# Nanobody substitutions against a DUF3574 domain-containing protein

The target is a DUF3574 domain-containing protein from Beijerinckiaceae, possibly a single domain of it.

Target sequence: MRHAVAEEAKPSTGACQTLARLELFFGAGSSQKPVSHTAFARFLAREVTPRFPQGLSLFEGTGQWRDSKGRSSQEASRLLLIFYVPDTESNEKIEAIRQAYKRRFHQQSVLRADGTSCVSF

Starting nanobody: QVQLVESGGGLVQAGGSLRLSCAASGFIESIKIMYWYRQAPGKEREWVAAIDTRSGETEYADSVKGRFTISRDNAKNTVYLQMNSLKPEDTAVYYCYVIGIGHYWGQGTQVTVSA

Here is the predicted structure of the unmutated complex.
Amino acid sequence: MRHAVAEEAKPSTGACQTLARLELFFGAGSSQKPVSHTAFARFLAREVTPRFPQGLSLFEGTGQWRDSKGRSSQEASRLLLIFYVPDTESNEKIEAIRQAYKRRFHQQSVLRADGTSCVSF
Amino acid sequence: QVQLVESGGGLVQAGGSLRLSCAASGFIESIKIMYWYRQAPGKEREWVAAIDTRSGETEYADSVKGRFTISRDNAKNTVYLQMNSLKPEDTAVYYCYVIGIGHYWGQGTQVTVSA
């Protein structure tokens, strides 16, 4: 008794898929000029979702730091986590998102971290 | 995981109204923003409206401001889109979309506005 199993062309449901992993960290502005939840929602709708319609998660938190004079400050921060299949346009799309945020919200930087992940659905 | 079910689409004459619903279930505590998008035949999917689940504040695409209203019933985890003064160019499949931990599209509901 011999089974012909060599024709399994599909990925198994238990196997992981290697995907590019993008993390974008957005400062949420100062207490005097915050990036509101609705301003950020509009930014996502116009700049992020069209470029990465799949694999987007939003995490929100609060950063705290102390300046060189010992004064404490707090700033809301937002992390987008994106898993995607890279192509020749991926980097251009990511940089367009970063530039749009910096320009629209007068931010100096948007931290970008890239990696890969073994992802199971 | 979140599941989204849209309803309320249909055929309506220009100048008419429809109300769409999107019921969310599952891990709904993670949802931070709920959206409506639409896609007309041969066009890219476009943003219509957003509501922030924490503050209740809303945003609209320019093409629908003053005619459409997004709202939310927290007790039912349902977002609505009230569409008034409908035009033939509003004809599209309307999708609910949520962002939180993960992202989720609904299956869509057809809205057809006849002249």
């Amino acid at each position: 008794m011999r089974h012909a199993v060599a024709e399994e062309a599909k990925p198994s449901t238990g196997a992981c898929q290697t995907l590019a992993r993008l993390e974008l960290f957005f400062g949420a502005g100062s207490s005097q000029k915050p990036v509101s939840h609705t301003a950020f929602a509009r930014f996502l709708a116009r700049e992020v979702t069209p470029r990465f319609p799949q694999g987007l998660s939003l995490f929100e938190g609060t950063g705290q730091w102390r300046d060189s004079k010992g004064r404490s400050s707090q700033e809301a921060s937002r992390l987008l986590l994106i898993f995607y299949v890279p192509d020749t346009e991926s980097n251009e799309k990511i940089e367009a998102i970063r530039q749009a945020y910096k320009r629209r919200f007068h931010q100096q930087s948007v931290l970008r971290a890239d990696g890969t992940s073994c992802v199971s659905f | 995981q979140v599941q989204l079910v849209e309803s309320g689409g249909g055929l309506v004459q220009a100048g008419g109204s429809l109300r769409l619903s999107c019921a969310a279930s599952g891990f709904i505590e993670s949802i931070k923003i709920m959206y409506w998008y639409r896609q007309a035949p041969g066009k890219e999917r476009e943003w219509v409206a957003a509501i922030d689940t924490r503050s209740g504040e809303t945003e609209y695409a320019d093409s629908v401001k003053g005619r459409f209203t997004i709202s939310r019933d927290n007790a039912k985890n349902t977002v609505y889109l009230q569409m008034n003064s409908l035009k033939p160019e509003d004809t599209a499949v309307y999708y609910c979309y949520v962002i939180g931990i993960g992202h989720y599209w609904g299956q869509g509901t057809q809205v057809t506005v006849s002249a």

All structures and binding effects here are computed, not measured, and may be mistaken. Numbering is sequential along each chain and follows no antibody scheme.

The nanobody sits across a helix and a neighbouring strand of the target. Its CDR2 meets target H37, T38 and R42 on the helix, CDR1 covers target A41 and reaches the strand, and framework aromatics lie over target A45 and T49. CDR3 runs alongside target L56 to F59 on the strand.

## 1. Y35L and H103M

In CDR1, Y35 rests on target A41 and A45 and hydrogen-bonds to the A41 backbone. In CDR3, H103 touches target loop residues Q54 and G55. Predicted binding is greatly reduced, and the mutant has no reliable placement. Losing the tyrosine's hydrogen bond may matter, but the two effects cannot be separated.

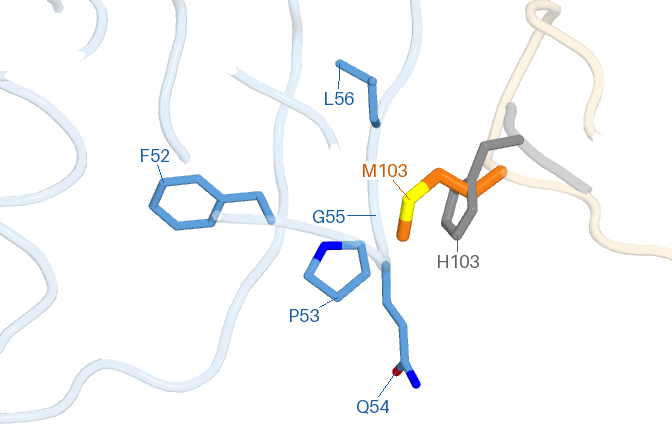
H103M laid onto the earlier pose near target P53, Q54 and G55, with the old side chain gray, the new one orange and target residues blue. Only one of the repeated predictions is pictured each time, with dashes for its possible hydrogen bonds; the text follows the consensus of the predictions, so the two can differ.

## 2. I99Y

I99 of CDR3 lies against target L44, L56 and L58. By the model, the mutant is far less likely to bind. Its position is uncertain; a long ring with a polar tip probably fits this leucine patch poorly.

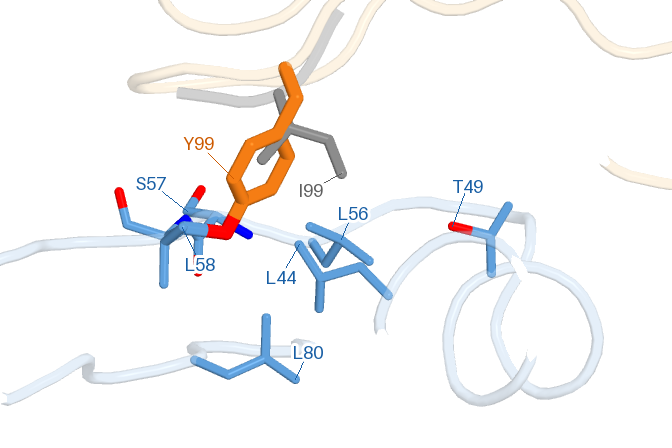
I99Y beside target L44, L56 and L58.

## 3. I33V and D52Q

I33 in CDR1 touches target A41, and D52 in CDR2 touches target H37. Together, the substitutions sharply reduce predicted binding. No dependable complex emerges. Valine may fill too little space, or glutamine too much.

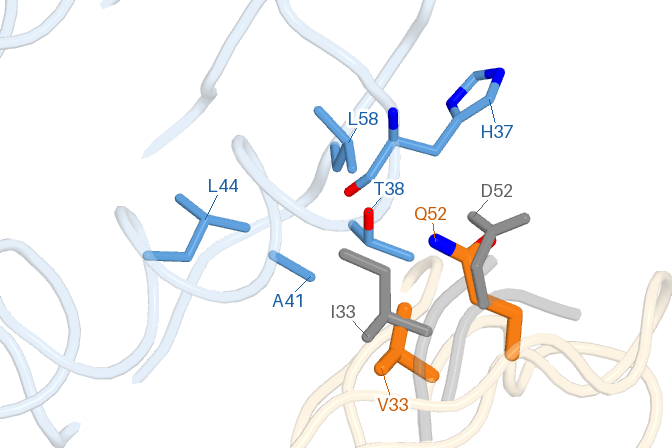
D52Q and I33V near target H37, T38 and A41.

## 4. R54S and G102F

R54 of CDR2 leans on target H37, hydrogen-bonds to it and forms a salt bridge with target E60. In CDR3, the G102 backbone hydrogen-bonds to target S57. Predicted binding is reduced. S54 only grazes target H37, and F102 scarcely reaches target L56 and S57. Binder I101 gains a backbone hydrogen bond to S57, while binder Y35 and Y97 lose packing. The missing salt bridge is a plausible cost, though either substitution could be responsible.

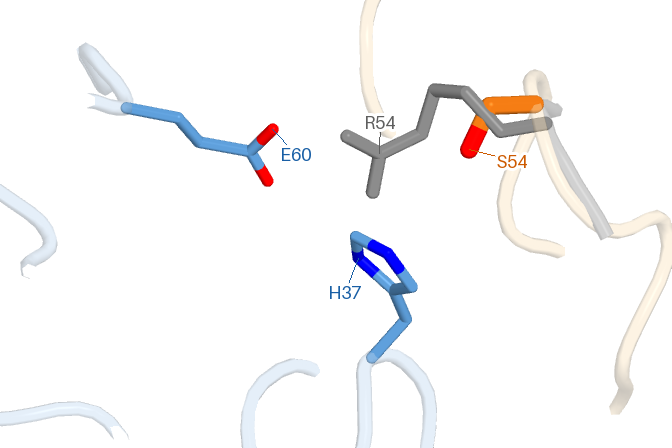
R54S with target H37 and E60.

## 5. T58H

T58 in CDR2 only brushes target T38. Predicted binding is essentially unchanged. Histidine makes the same marginal contact, suggesting that this side chain contributes little. The starting nanobody remains the best design so far.

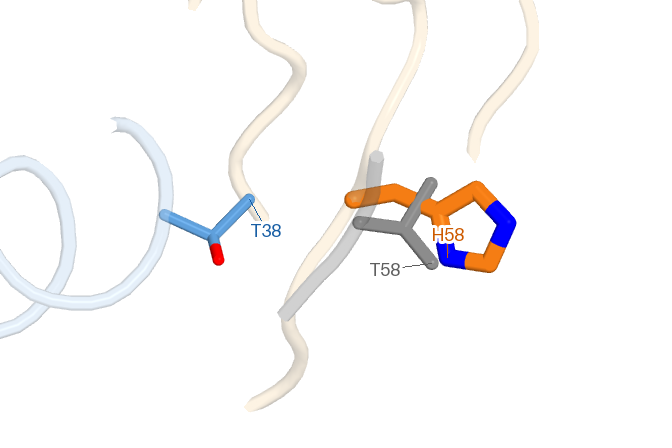
T58H next to target T38.

## 6. I33F

Binder I33 faces the helix, touching only target A41. The model finds this mutant more likely to bind. F33 keeps that contact and adds target H37, F40, L44 and L58, so the ring appears to fill a largely hydrophobic space between helix and strand. I33F is carried forward.

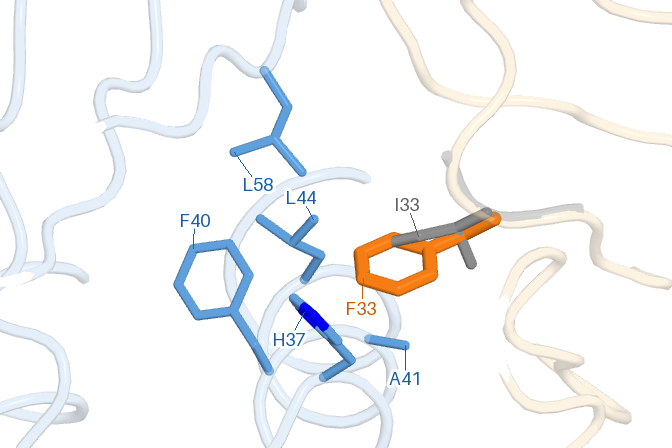
I33F among target H37, F40, A41, L44 and L58.

## 7. F33S and I99M

Binder F33 spans helix and strand, sharing target L44 and L58 with binder I99. Against the best design so far, predicted binding falls steeply. The mutant cannot be placed with confidence. Serine would give up the ring's packing, although methionine may also contribute.

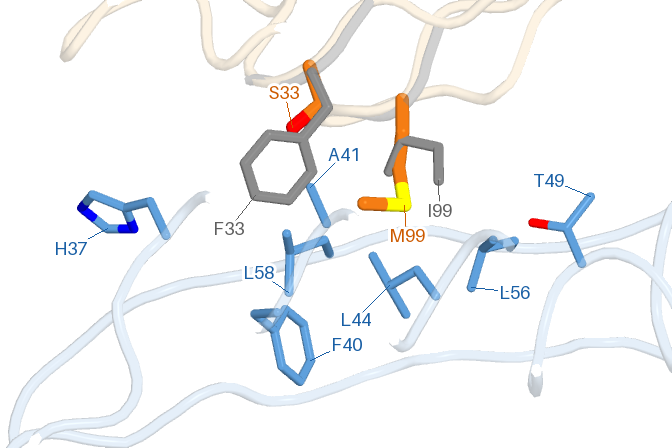
F33S and I99M laid onto the earlier pose, with target F40, L44, L56 and L58.

## 8. R54K

Binder R54 links target H37 and E60. With lysine, the design is much less likely to bind, by the model. K54 holds no lasting contact, and binder K32 loses target E60, although binder Y37 gains a hydrogen bond to the target A45 backbone. Positive charge alone seems insufficient: arginine's flat, branched end can engage two partners at once.

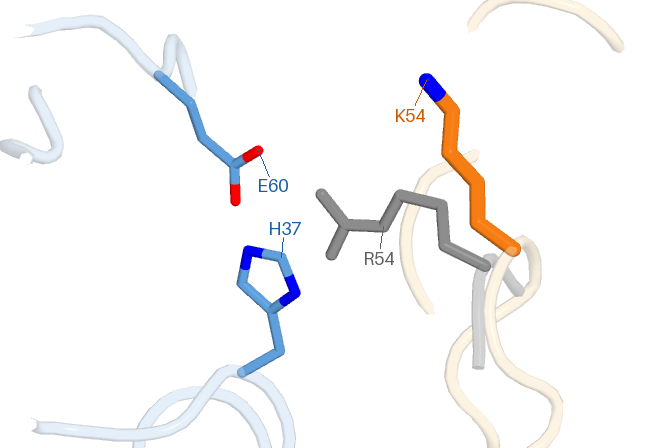
R54K with target H37 and E60.

## 9. G100Q

G100 in CDR3 makes a backbone-to-backbone hydrogen bond with target L58. Predicted binding is strongly reduced. No trustworthy pose is available to explain why, but this stretch may need glycine's conformational freedom.

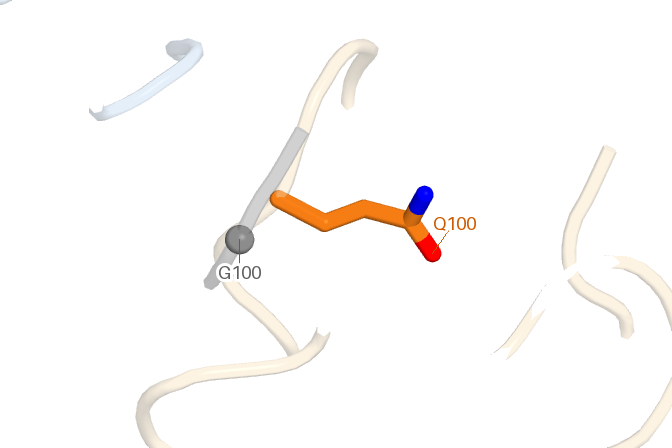
G100Q, with no target residue close enough to be drawn.

## 10. E57D and Y97L

E57 of CDR2 rests against target T38, and Y97 of CDR3 against target T49. The pair improves predicted binding. D57 keeps its contact, while L97 only skims T49. Binder H103 shifts from target Q54 and G55 onto P53 and T49, hydrogen-bonding to the threonine. Removing the tyrosine may make room for that shift, but neither substitution is tested alone. Both are carried forward alongside I33F.

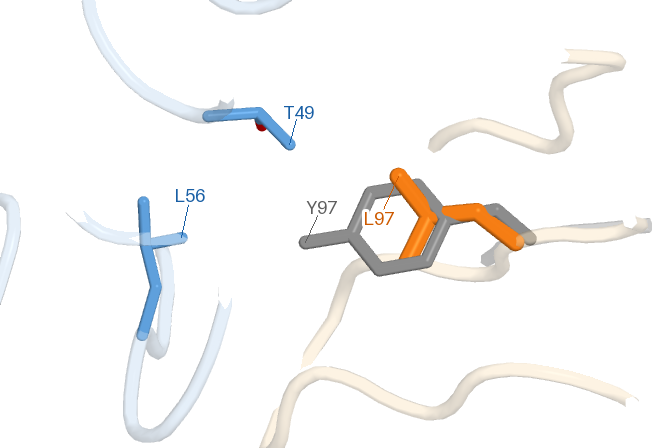
Y97L near target T49 and L56.

## 11. Y35R

Binder Y35 covers target A41 and A45 and hydrogen-bonds to the helix backbone. The model rates the mutant far less likely to bind. It finds no convincing arrangement, perhaps because a flexible, charged side chain suits two alanines poorly.

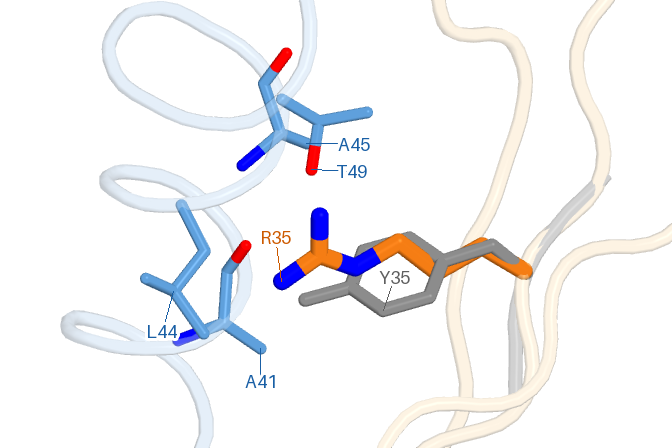
Y35R laid onto the earlier pose beside target A41, L44 and A45.

## 12. D52W

Binder D52 sits against target H37, which binder R54 also uses. A large reduction in predicted binding follows. W52 still touches H37, but R54 loses its packing there and its salt bridge to target E60; binder K32 also loses E60. The bulky indole probably crowds the arginine out.

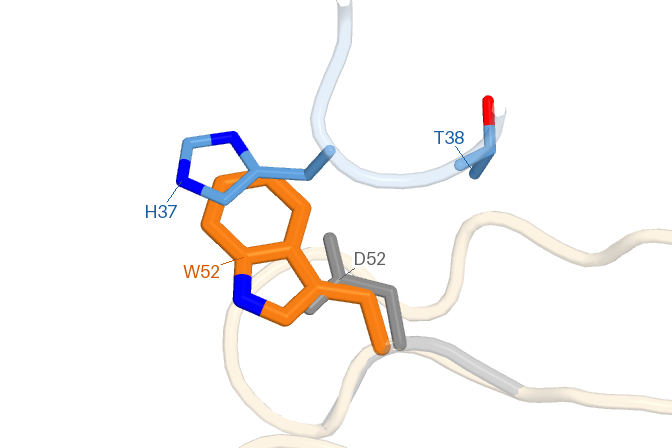
D52W with target H37 and T38.

## 13. H103S

Binder H103 now contacts target T49, P53 and L56, with a hydrogen bond to each. Serine makes the design more likely to bind, by the model. S103 gives up T49 and P53, keeps the packing and backbone pairing with L56, and adds hydrogen bonds to the backbones of target G55 and L56. A small hydroxyl seems well suited to the start of the strand. H103S joins the best design so far.

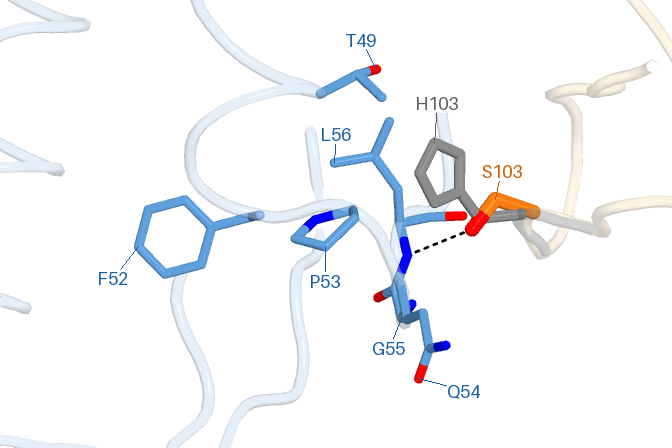
H103S near target T49, P53, G55 and L56.

## 14. Y35H

Binder Y35 still lies on target A41 and A45, hydrogen-bonded to the A41 backbone. Histidine reduces predicted binding. H35 retains only the packing against A41, and binder W47 loses target R46. The shorter ring apparently does just part of tyrosine's job.

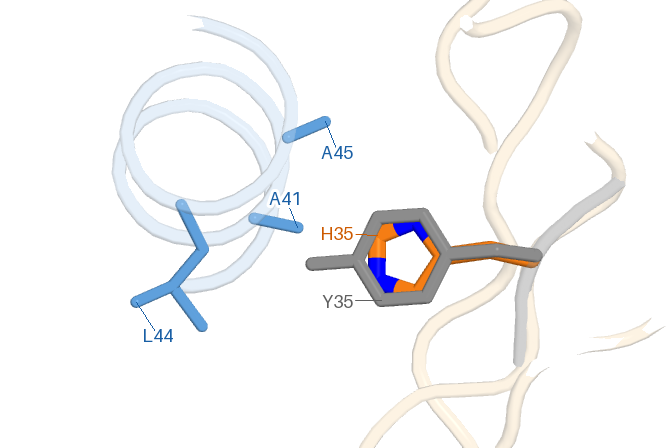
Y35H beside target A41, L44 and A45.

## 15. R54Y and E59Y

In CDR2, R54 engages target H37 and E60, while E59 touches target T38 and forms a salt bridge with target R42. Predicted binding is greatly reduced. Y54 finds no stable partner, and Y59 lies on target T38 and A41. Binder D52 gains a hydrogen bond to target H37, but binder K32, F33 and Y35 each lose a contact. Removing both salt bridges is a likely cause, with each one's share unknown.

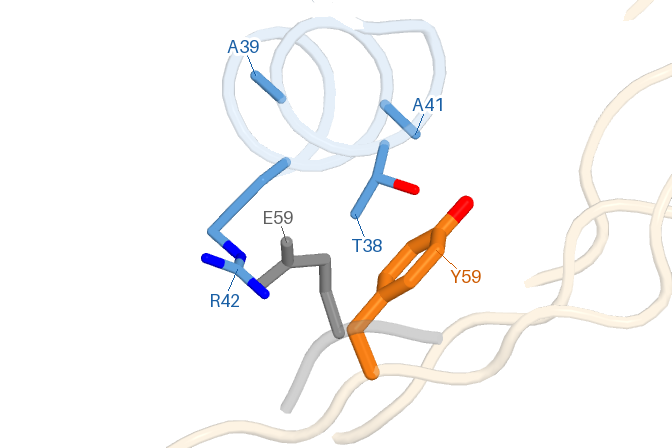
E59Y near target T38, A41 and R42.

## 16. G100T

Binder G100 pairs with target L58 through the backbone. By the model, the threonine mutant is much less likely to bind. The hydrogen bond survives, so the contacts do not explain the result. As with glutamine, a side chain here may strain the loop.

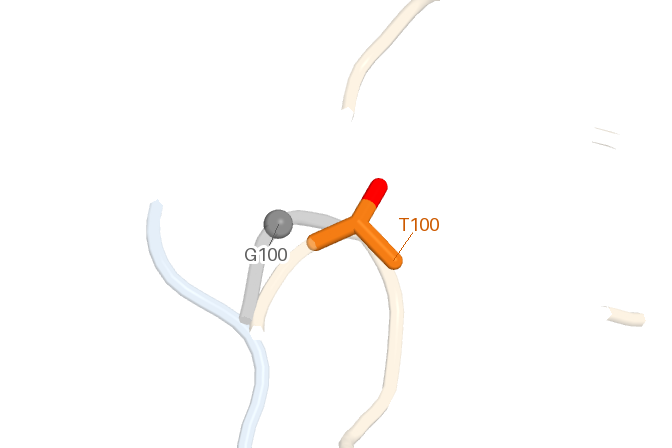
G100T, with no target residue near enough to be shown.

## The final design

The best design overall carries I33F, E57D, Y97L and H103S. Its predicted binding is greatly improved over the start, and its interface is modelled with confidence.

Final sequence: QVQLVESGGGLVQAGGSLRLSCAASGFIESIKFMYWYRQAPGKEREWVAAIDTRSGDTEYADSVKGRFTISRDNAKNTVYLQMNSLKPEDTAVYYCLVIGIGSYWGQGTQVTVSA

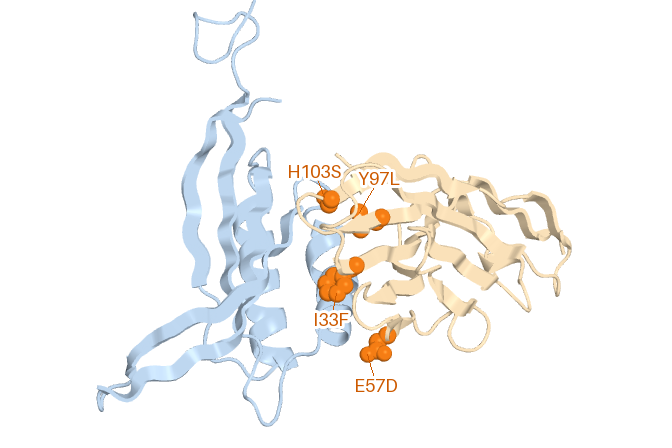
The whole final complex, with the target pale blue, the binder pale orange and side chains that differ from the start as orange spheres.

## What this target wants

Along the helix, the predictions favor two binder aromatics: phenylalanine at 33, reaching toward the strand, and tyrosine at 35, covering two alanines and bonding to the backbone. In CDR2 they favor arginine at 54 for target H37 and E60, with a small aspartate at 52. Glutamate at binder 59 complements target R42, though it is never varied alone.

Along the strand, they favor a compact CDR3 that pairs with the target backbone: isoleucine at 99, glycine at 100 and serine at 103. Binder D57 and L97 are supported only as a pair.

The predictions argue against replacing binder Y35, R54 or G100, even lysine for arginine, and against large rings at binder 52 or 99. Shrinking binder 33 also looks unfavorable, since phenylalanine outperforms isoleucine there.